Redesigning a nanobody against a DUF1330 protein

A helical methionine, its greasy side chain surrounded by charged neighbours, marked the site that a nanobody was modelled to occupy on a DUF1330 domain-containing protein from Actinomycetes. All structures and outcomes here were computed rather than measured, and real binding may differ.

Target sequence: MSAYVISEVRIRDESLAGQYMKLAAASIEKHGGRYVVRGAEPVVAEGDWDDDRRVVVVEFPDMKHLEDWYASSDYVEALKLRKDAVDRRLLFVHGVAPSNSER

Starting nanobody: QVQLVESGGGLVQPGGSLRLSCAASGFDFEFFNMYWVRQPPGKGLEWVSGIEAFSGRTIYADSVEGRFTIIRDNDKKMVYLQMTSLKTEDTAVYYCAKGRIGGRRGEIDYEGQGTQVTVSS

Modelled complex:
Amino acid sequence: MSAYVISEVRIRDESLAGQYMKLAAASIEKHGGRYVVRGAEPVVAEGDWDDDRRVVVVEFPDMKHLEDWYASSDYVEALKLRKDAVDRRLLFVHGVAPSNSER
Amino acid sequence: QVQLVESGGGLVQPGGSLRLSCAASGFDFEFFNMYWVRQPPGKGLEWVSGIEAFSGRTIYADSVEGRFTIIRDNDKKMVYLQMTSLKTEDTAVYYCAKGRIGGRRGEIDYEGQGTQVTVSS
């Protein structure tokens, strides 16, 4: 059952953001993650949205892989840059299970 | 040390074709939206085309849509502009440009030196 990292991100520092993005992407690939949305500027259909925020969605094979990635030394290295590089709201969610998609 | 080096301009007859090239260096090319802008004789800069990082979504000015194609090659760090059905109104200096990480669509950070395209019979 797939699990998803959803990030709503605003750039603080462009240079640090570039460095963070490189390390983050490498850690995600190493731990079985796949970018589904990578920094897209959303089309706001309803509600309020800050103009400078972007959306990142990463799919992992399951929540275990996702949590192992988040706790990994590879990603912790990226996190050293993250707080100065970007502001974000970060969510981990389960995908829809095939047996639960019935009915 | 951002560098964008355009090439491929020249003299062409109306209805002809040209392919412009832009070699990029000094930045992590794959993370940036890339653009072409142009400056017709005696006029200001006008936006021509863009291609987004990652998604590869392309956008064109109405005046060139259907005639021009923007292409990026992340491995070679190149941007191209394939121009067809050229008109005398397309005569301009063409500039390759890069955006900022997290910048708005169409926002330009840096422009190259430009390459001259002249469409004349």

Numbering runs sequentially along each chain, not by an antibody scheme. The methionine, target Met21, touched one residue from each binding loop: Phe31 in CDR1, Phe54 in CDR2 and Ile101 in CDR3. Around them, binder Asp28, Arg104 and Arg105 formed salt bridges with target Lys22, Asp51 and Glu41, respectively. Each design was made from the best one so far, called the working design, which at first was the starting nanobody.

Design 1. Relative to the working design, Asn33→Asp/Ile101→Phe was predicted to bind worse. Binder Asn33, in CDR1, had no steady contact with the target, whereas Ile101 lay against target Ile11, Glu14 and Met21 and made a backbone hydrogen bond to Glu14. The variant could not be placed confidently on the target, and this pair alone could not show which mutation was responsible. Neither was kept.

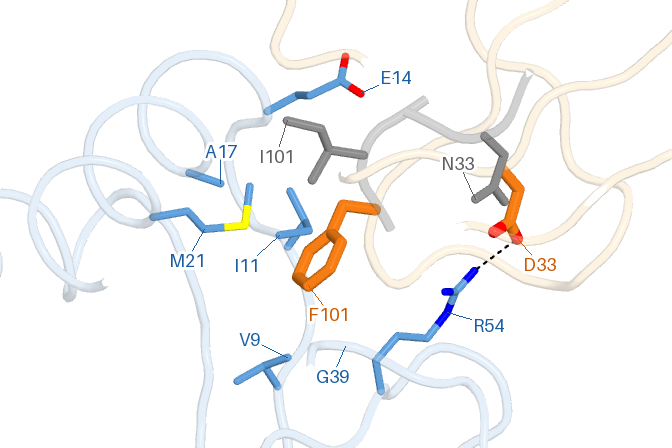
Asn33→Asp/Ile101→Phe, with old side chains in gray, new ones in orange and target residues, including Ile11, Glu14 and Met21, in blue. Each close-up shows one of several predicted models, with close polar atoms joined by dashes; the description keeps to bonds found in a majority of the models.

Design 2. Phe54→Met/Arg100→Phe had a strongly unfavorable predicted effect on binding and was dropped. The ring of binder Phe54 had rested on target Met21 and Arg38, and binder Arg100, in CDR3, on target Glu14. No reliable arrangement of the new complex emerged, so the loss could not be traced to either contact.

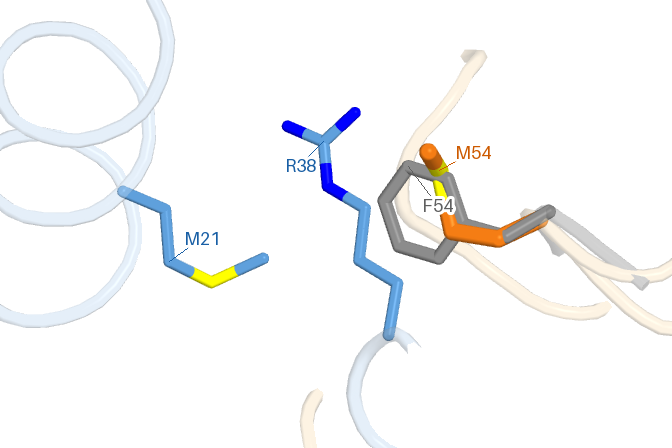
Phe54→Met near target Met21 and Arg38, with the variant laid onto the earlier design's pose.

Design 3. The computed outcome of Ile101→Asn for engagement of the target was a loss, so isoleucine stayed. Asparagine is similar in size but polar, and plausibly a poor partner for the hydrocarbon of target Ile11 and the thioether of Met21. That remained an inference, since the variant's placement was uncertain.

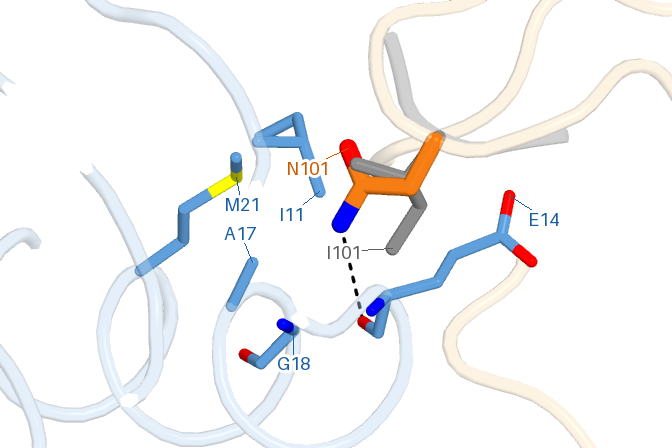
Ile101→Asn beside target Ile11, Glu14 and Met21.

Design 4. The Ile101→Lys change seemed to hurt predicted binding badly and was discarded. A lysine might in principle pair with target Glu14, but no trustworthy pose supported that. The cost of bringing a charge against target Ile11 and Met21 probably outweighed any attraction.

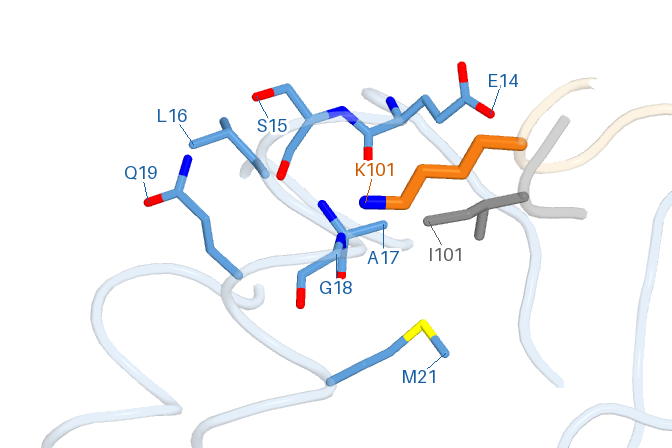
Ile101→Lys overlaid on the earlier design's pose, near target Glu14, Ala17, Gly18 and Met21.

Design 5. Compared with the working design, Ile101→Phe alone was expected to bind worse and was not kept. The mutation was therefore harmful even without the Asn33→Asp of design 1. Its contacts were unresolved, but because phenylalanine is also hydrophobic, the result suggested that size and shape mattered beside target Ile11 and Met21.

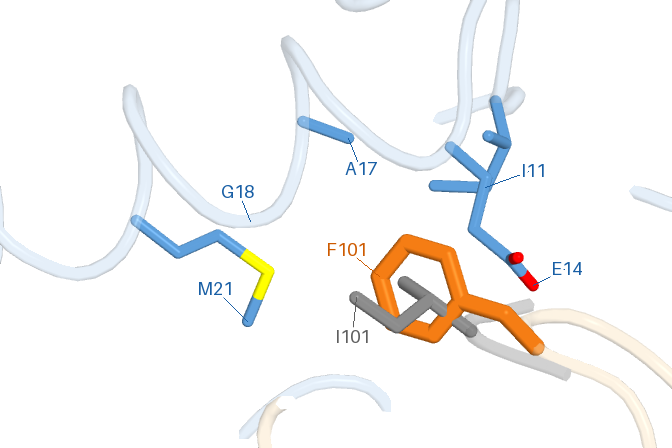
Ile101→Phe with target Ile11, Glu14 and Met21.

Design 6. For Arg104→Gly, the modelled effect on binding was unfavorable, and arginine was retained. Glycine removed the CDR3 side chain that had formed a salt bridge with target Asp51, and the binder no longer settled into a clear position. The missing charge pair, a floppier loop or both could have been responsible.

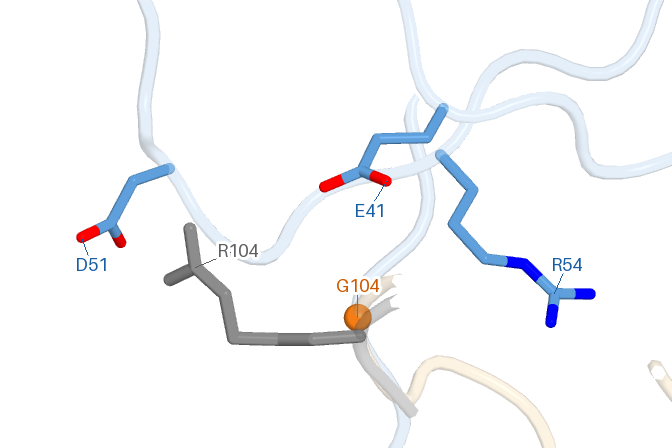
Arg104→Gly near target Glu41, Asp51 and Arg54.

Design 7. The outcome of Ile101→Asn/Arg105→Glu was a loss in predicted engagement, and both were set aside. Reversing the charge at binder position 105 would be expected to turn the salt bridge with target Glu41 into a repulsion. However, no dependable structure showed this, and Ile101→Asn had already done harm alone, so the glutamate's share was unknown.

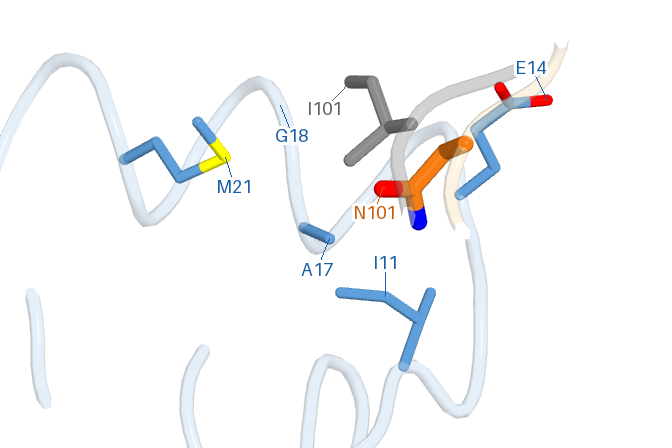
Ile101→Asn laid onto the earlier design's pose, beside target Ile11, Glu14 and Met21.

Design 8. The Phe54→Leu change appeared to hurt greatly in the prediction and was rejected. Leucine kept the hydrophobic character but lacked the flat ring that had met target Met21 and Arg38. Aromatic faces associate well with both methionine sulfur and arginine's guanidinium group, which may explain the loss, although the variant's own contacts could not be established.

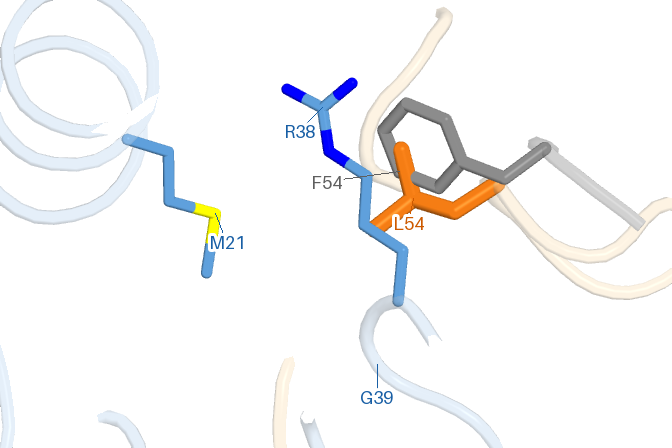
Phe54→Leu beside target Met21, Arg38 and Gly39.

Design 9. Relative to the working design, Gly103→Trp was computed to bind worse, so glycine remained. Binder Gly103 had hydrogen-bonded through its backbone to target Arg54. The variant had no well-defined placement; perhaps the indole found no room, or the CDR3 loop needed a backbone shape that glycine adopts most easily.

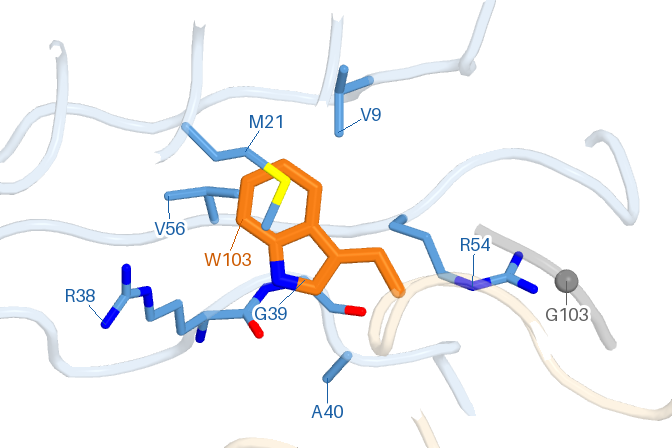
Gly103→Trp superimposed on the earlier design's pose, near target Arg38, Gly39, Ala40 and Arg54.

Design 10. Arg100→Gly was predicted to be unfavorable for binding and went no further. It deleted the side chain that had leaned on target Glu14, along with a positive charge near that acid. The resulting complex was too uncertain to read, but lost contact and added loop flexibility were both reasonable explanations.

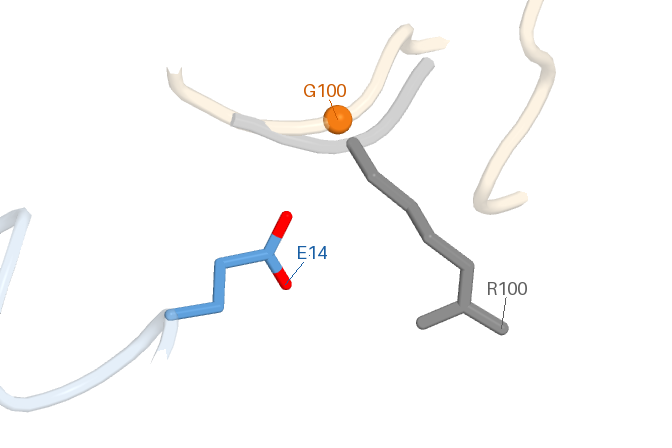
Arg100→Gly next to target Glu14.

Design 11. The modelled outcome of Ile101→Arg for engagement of the target was a large loss, and isoleucine again stayed. No convincing pose replaced the old contacts with target Ile11, Glu14 and Met21. Arginine and lysine both fared worse than asparagine or phenylalanine, suggesting that this spot was especially intolerant of long, positively charged side chains.

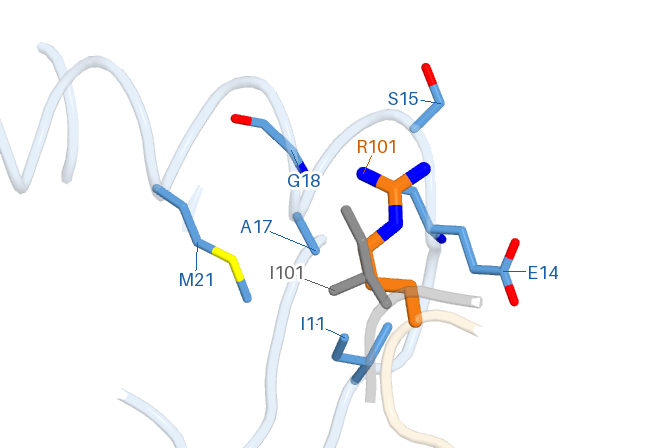
Ile101→Arg among target Ile11, Glu14, Gly18 and Met21.

Design 12. The Arg100→His change seemed to do essentially nothing to predicted binding and was not adopted. Histidine still lay against target Glu14 and added a hydrogen bond to it, without a net gain. Since histidine is mostly neutral, the arginine's full charge was apparently dispensable.

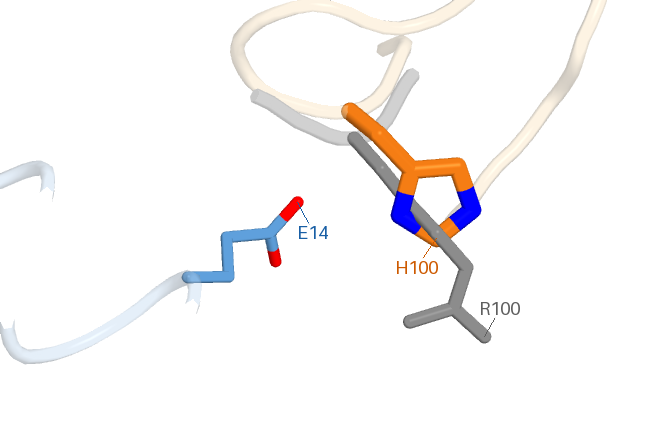
Arg100→His next to target Glu14.

Design 13. Against the working design, Phe54→Gln/Arg105→His was expected to bind far worse and was abandoned. The binder gave up both its ring beside target Met21 and Arg38 and the arginine paired with Glu41, and its position became doubtful. The result echoed the other replacements of Phe54, though the two mutations could not be separated.

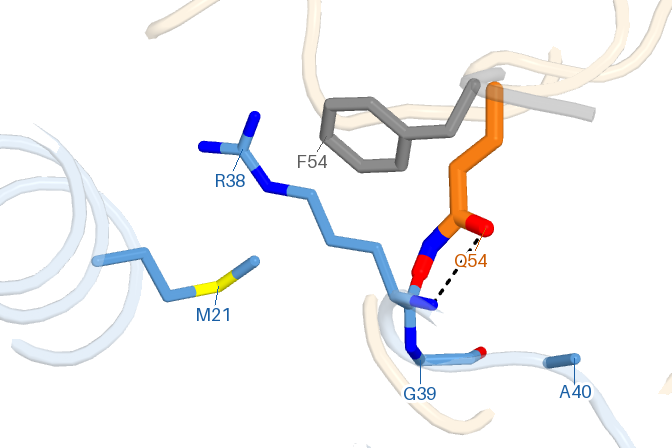
Phe54→Gln near target Met21, Arg38, Gly39 and Ala40.

Design 14. Gly56→Asp/Arg100→Phe had a favorable computed effect on binding, and both entered the working design. Binder Phe100 took over the contact with target Glu14, while position 56, in CDR2, made no steady target contact before or after. The contacts did not explain the gain, and neither mutation could be credited alone. Still, Phe100 was acceptable here, which pointed to Phe54→Met as the likelier problem in design 2.

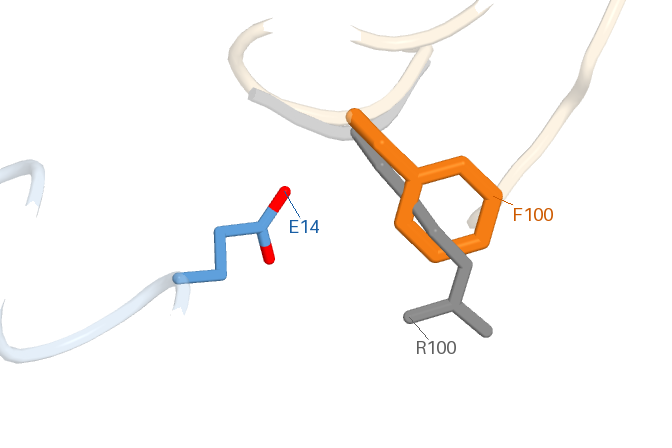
Arg100→Phe next to target Glu14.

Design 15. The outcome of Phe31→Thr/Ile101→Val was a large loss in predicted engagement, and neither was carried forward. Binder Phe31 had covered Gly18, Met21 and Lys22 on the target helix, with Ile101 also touching Met21. Shrinking both side chains probably stripped away too much nonpolar contact, but the variant could not be positioned reliably, and neither mutation was tried alone.

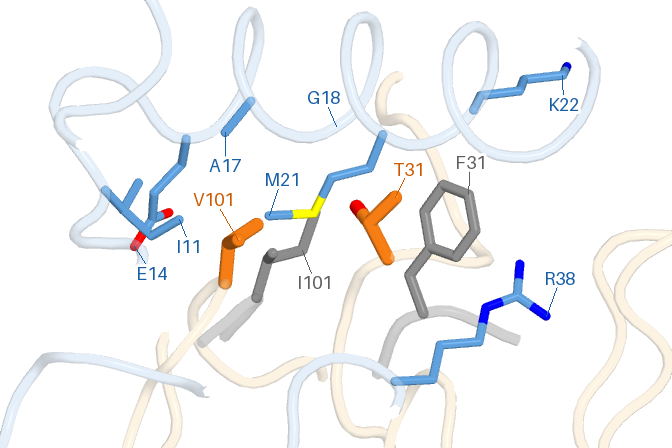
Phe31→Thr/Ile101→Val with target Ile11, Glu14, Gly18, Met21 and Lys22.

Design 16. The Arg105→Phe change seemed to help predicted binding and joined the working design. By this stage, binder Arg105 held target Glu41 through a backbone hydrogen bond instead of the original salt bridge, and phenylalanine preserved that bond. Elsewhere, binder Glu52 gained a contact with target Ala40 and a hydrogen bond to the backbone of Glu41. The benefit may thus have been indirect, arising from how the loops settled.

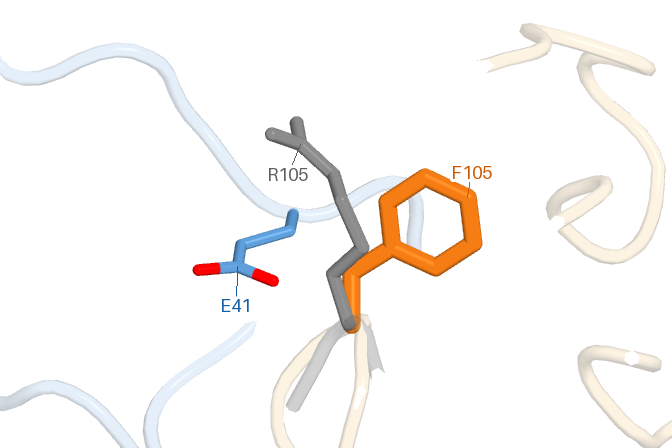
Arg105→Phe beside target Glu41.

Design 17. Relative to the working design, Gly102→Phe was predicted to bind better and was kept. Binder Gly102 had offered only a backbone hydrogen bond to target Arg54. Phenylalanine retained it and nestled among target Val9, Ile11, Met21, Gly39, Arg54 and Val56. The ring apparently filled a largely hydrophobic hollow between the helix and the strands that glycine had left vacant.

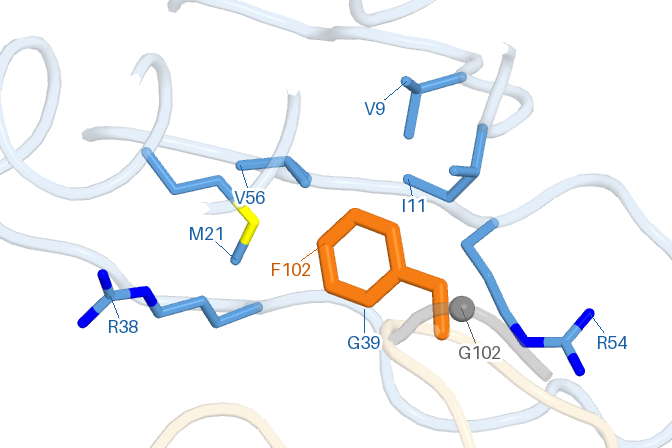
Gly102→Phe among target Val9, Ile11, Met21, Gly39, Arg54 and Val56.

Design 17 was the best overall, carrying Gly56→Asp/Arg100→Phe/Gly102→Phe/Arg105→Phe. It was predicted to bind far better than the starting nanobody, and its interface was modelled with confidence.

Final nanobody: QVQLVESGGGLVQPGGSLRLSCAASGFDFEFFNMYWVRQPPGKGLEWVSGIEAFSDRTIYADSVEGRFTIIRDNDKKMVYLQMTSLKTEDTAVYYCAKGFIFGRFGEIDYEGQGTQVTVSS

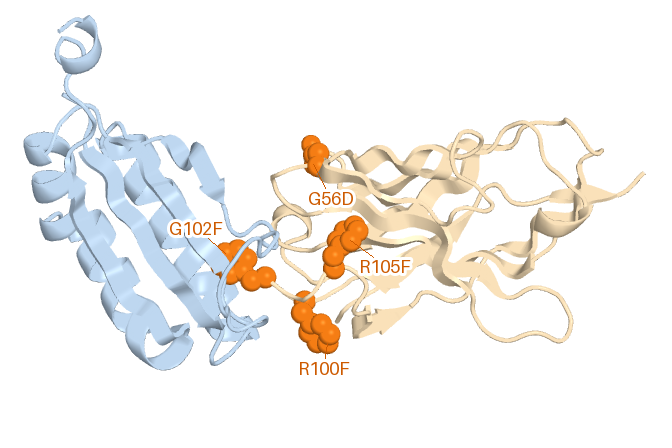
The whole final complex, with the target in pale blue, the binder in pale orange and side chains that differ from the start as orange spheres.

Taken together, the predictions favored a hydrophobic cluster around target Met21, built from binder Phe31 on the helix, Ile101 beside it and Phe102 reaching toward the strands. Isoleucine outperformed every single replacement tried at 101. They also favored keeping the aromatic ring at binder position 54, which in the final complex rested on target Arg38 alone.

Around that cluster, the preferred design kept salt bridges from binder Asp28 to target Lys22 and from binder Arg104 to target Asp51, though only the latter was tested. Backbone hydrogen bonds tied binder positions 101 to target Glu14, 102 and 103 to target Arg54, and 105 to target Glu41. Position 105 did better with phenylalanine than with arginine. Position 100 appeared to need a substantial side chain against target Glu14, with arginine, histidine and, alongside Asp56, phenylalanine all accommodated.

The predictions argued against polar, positively charged or bulkier residues at binder position 101, non-aromatic residues at 54, shrinking 31 and 101 together, and glycine at 100 or 104. They favored added bulk only in particular places: a ring suited 102, where it met a nonpolar surface, whereas tryptophan next door at 103 was best avoided.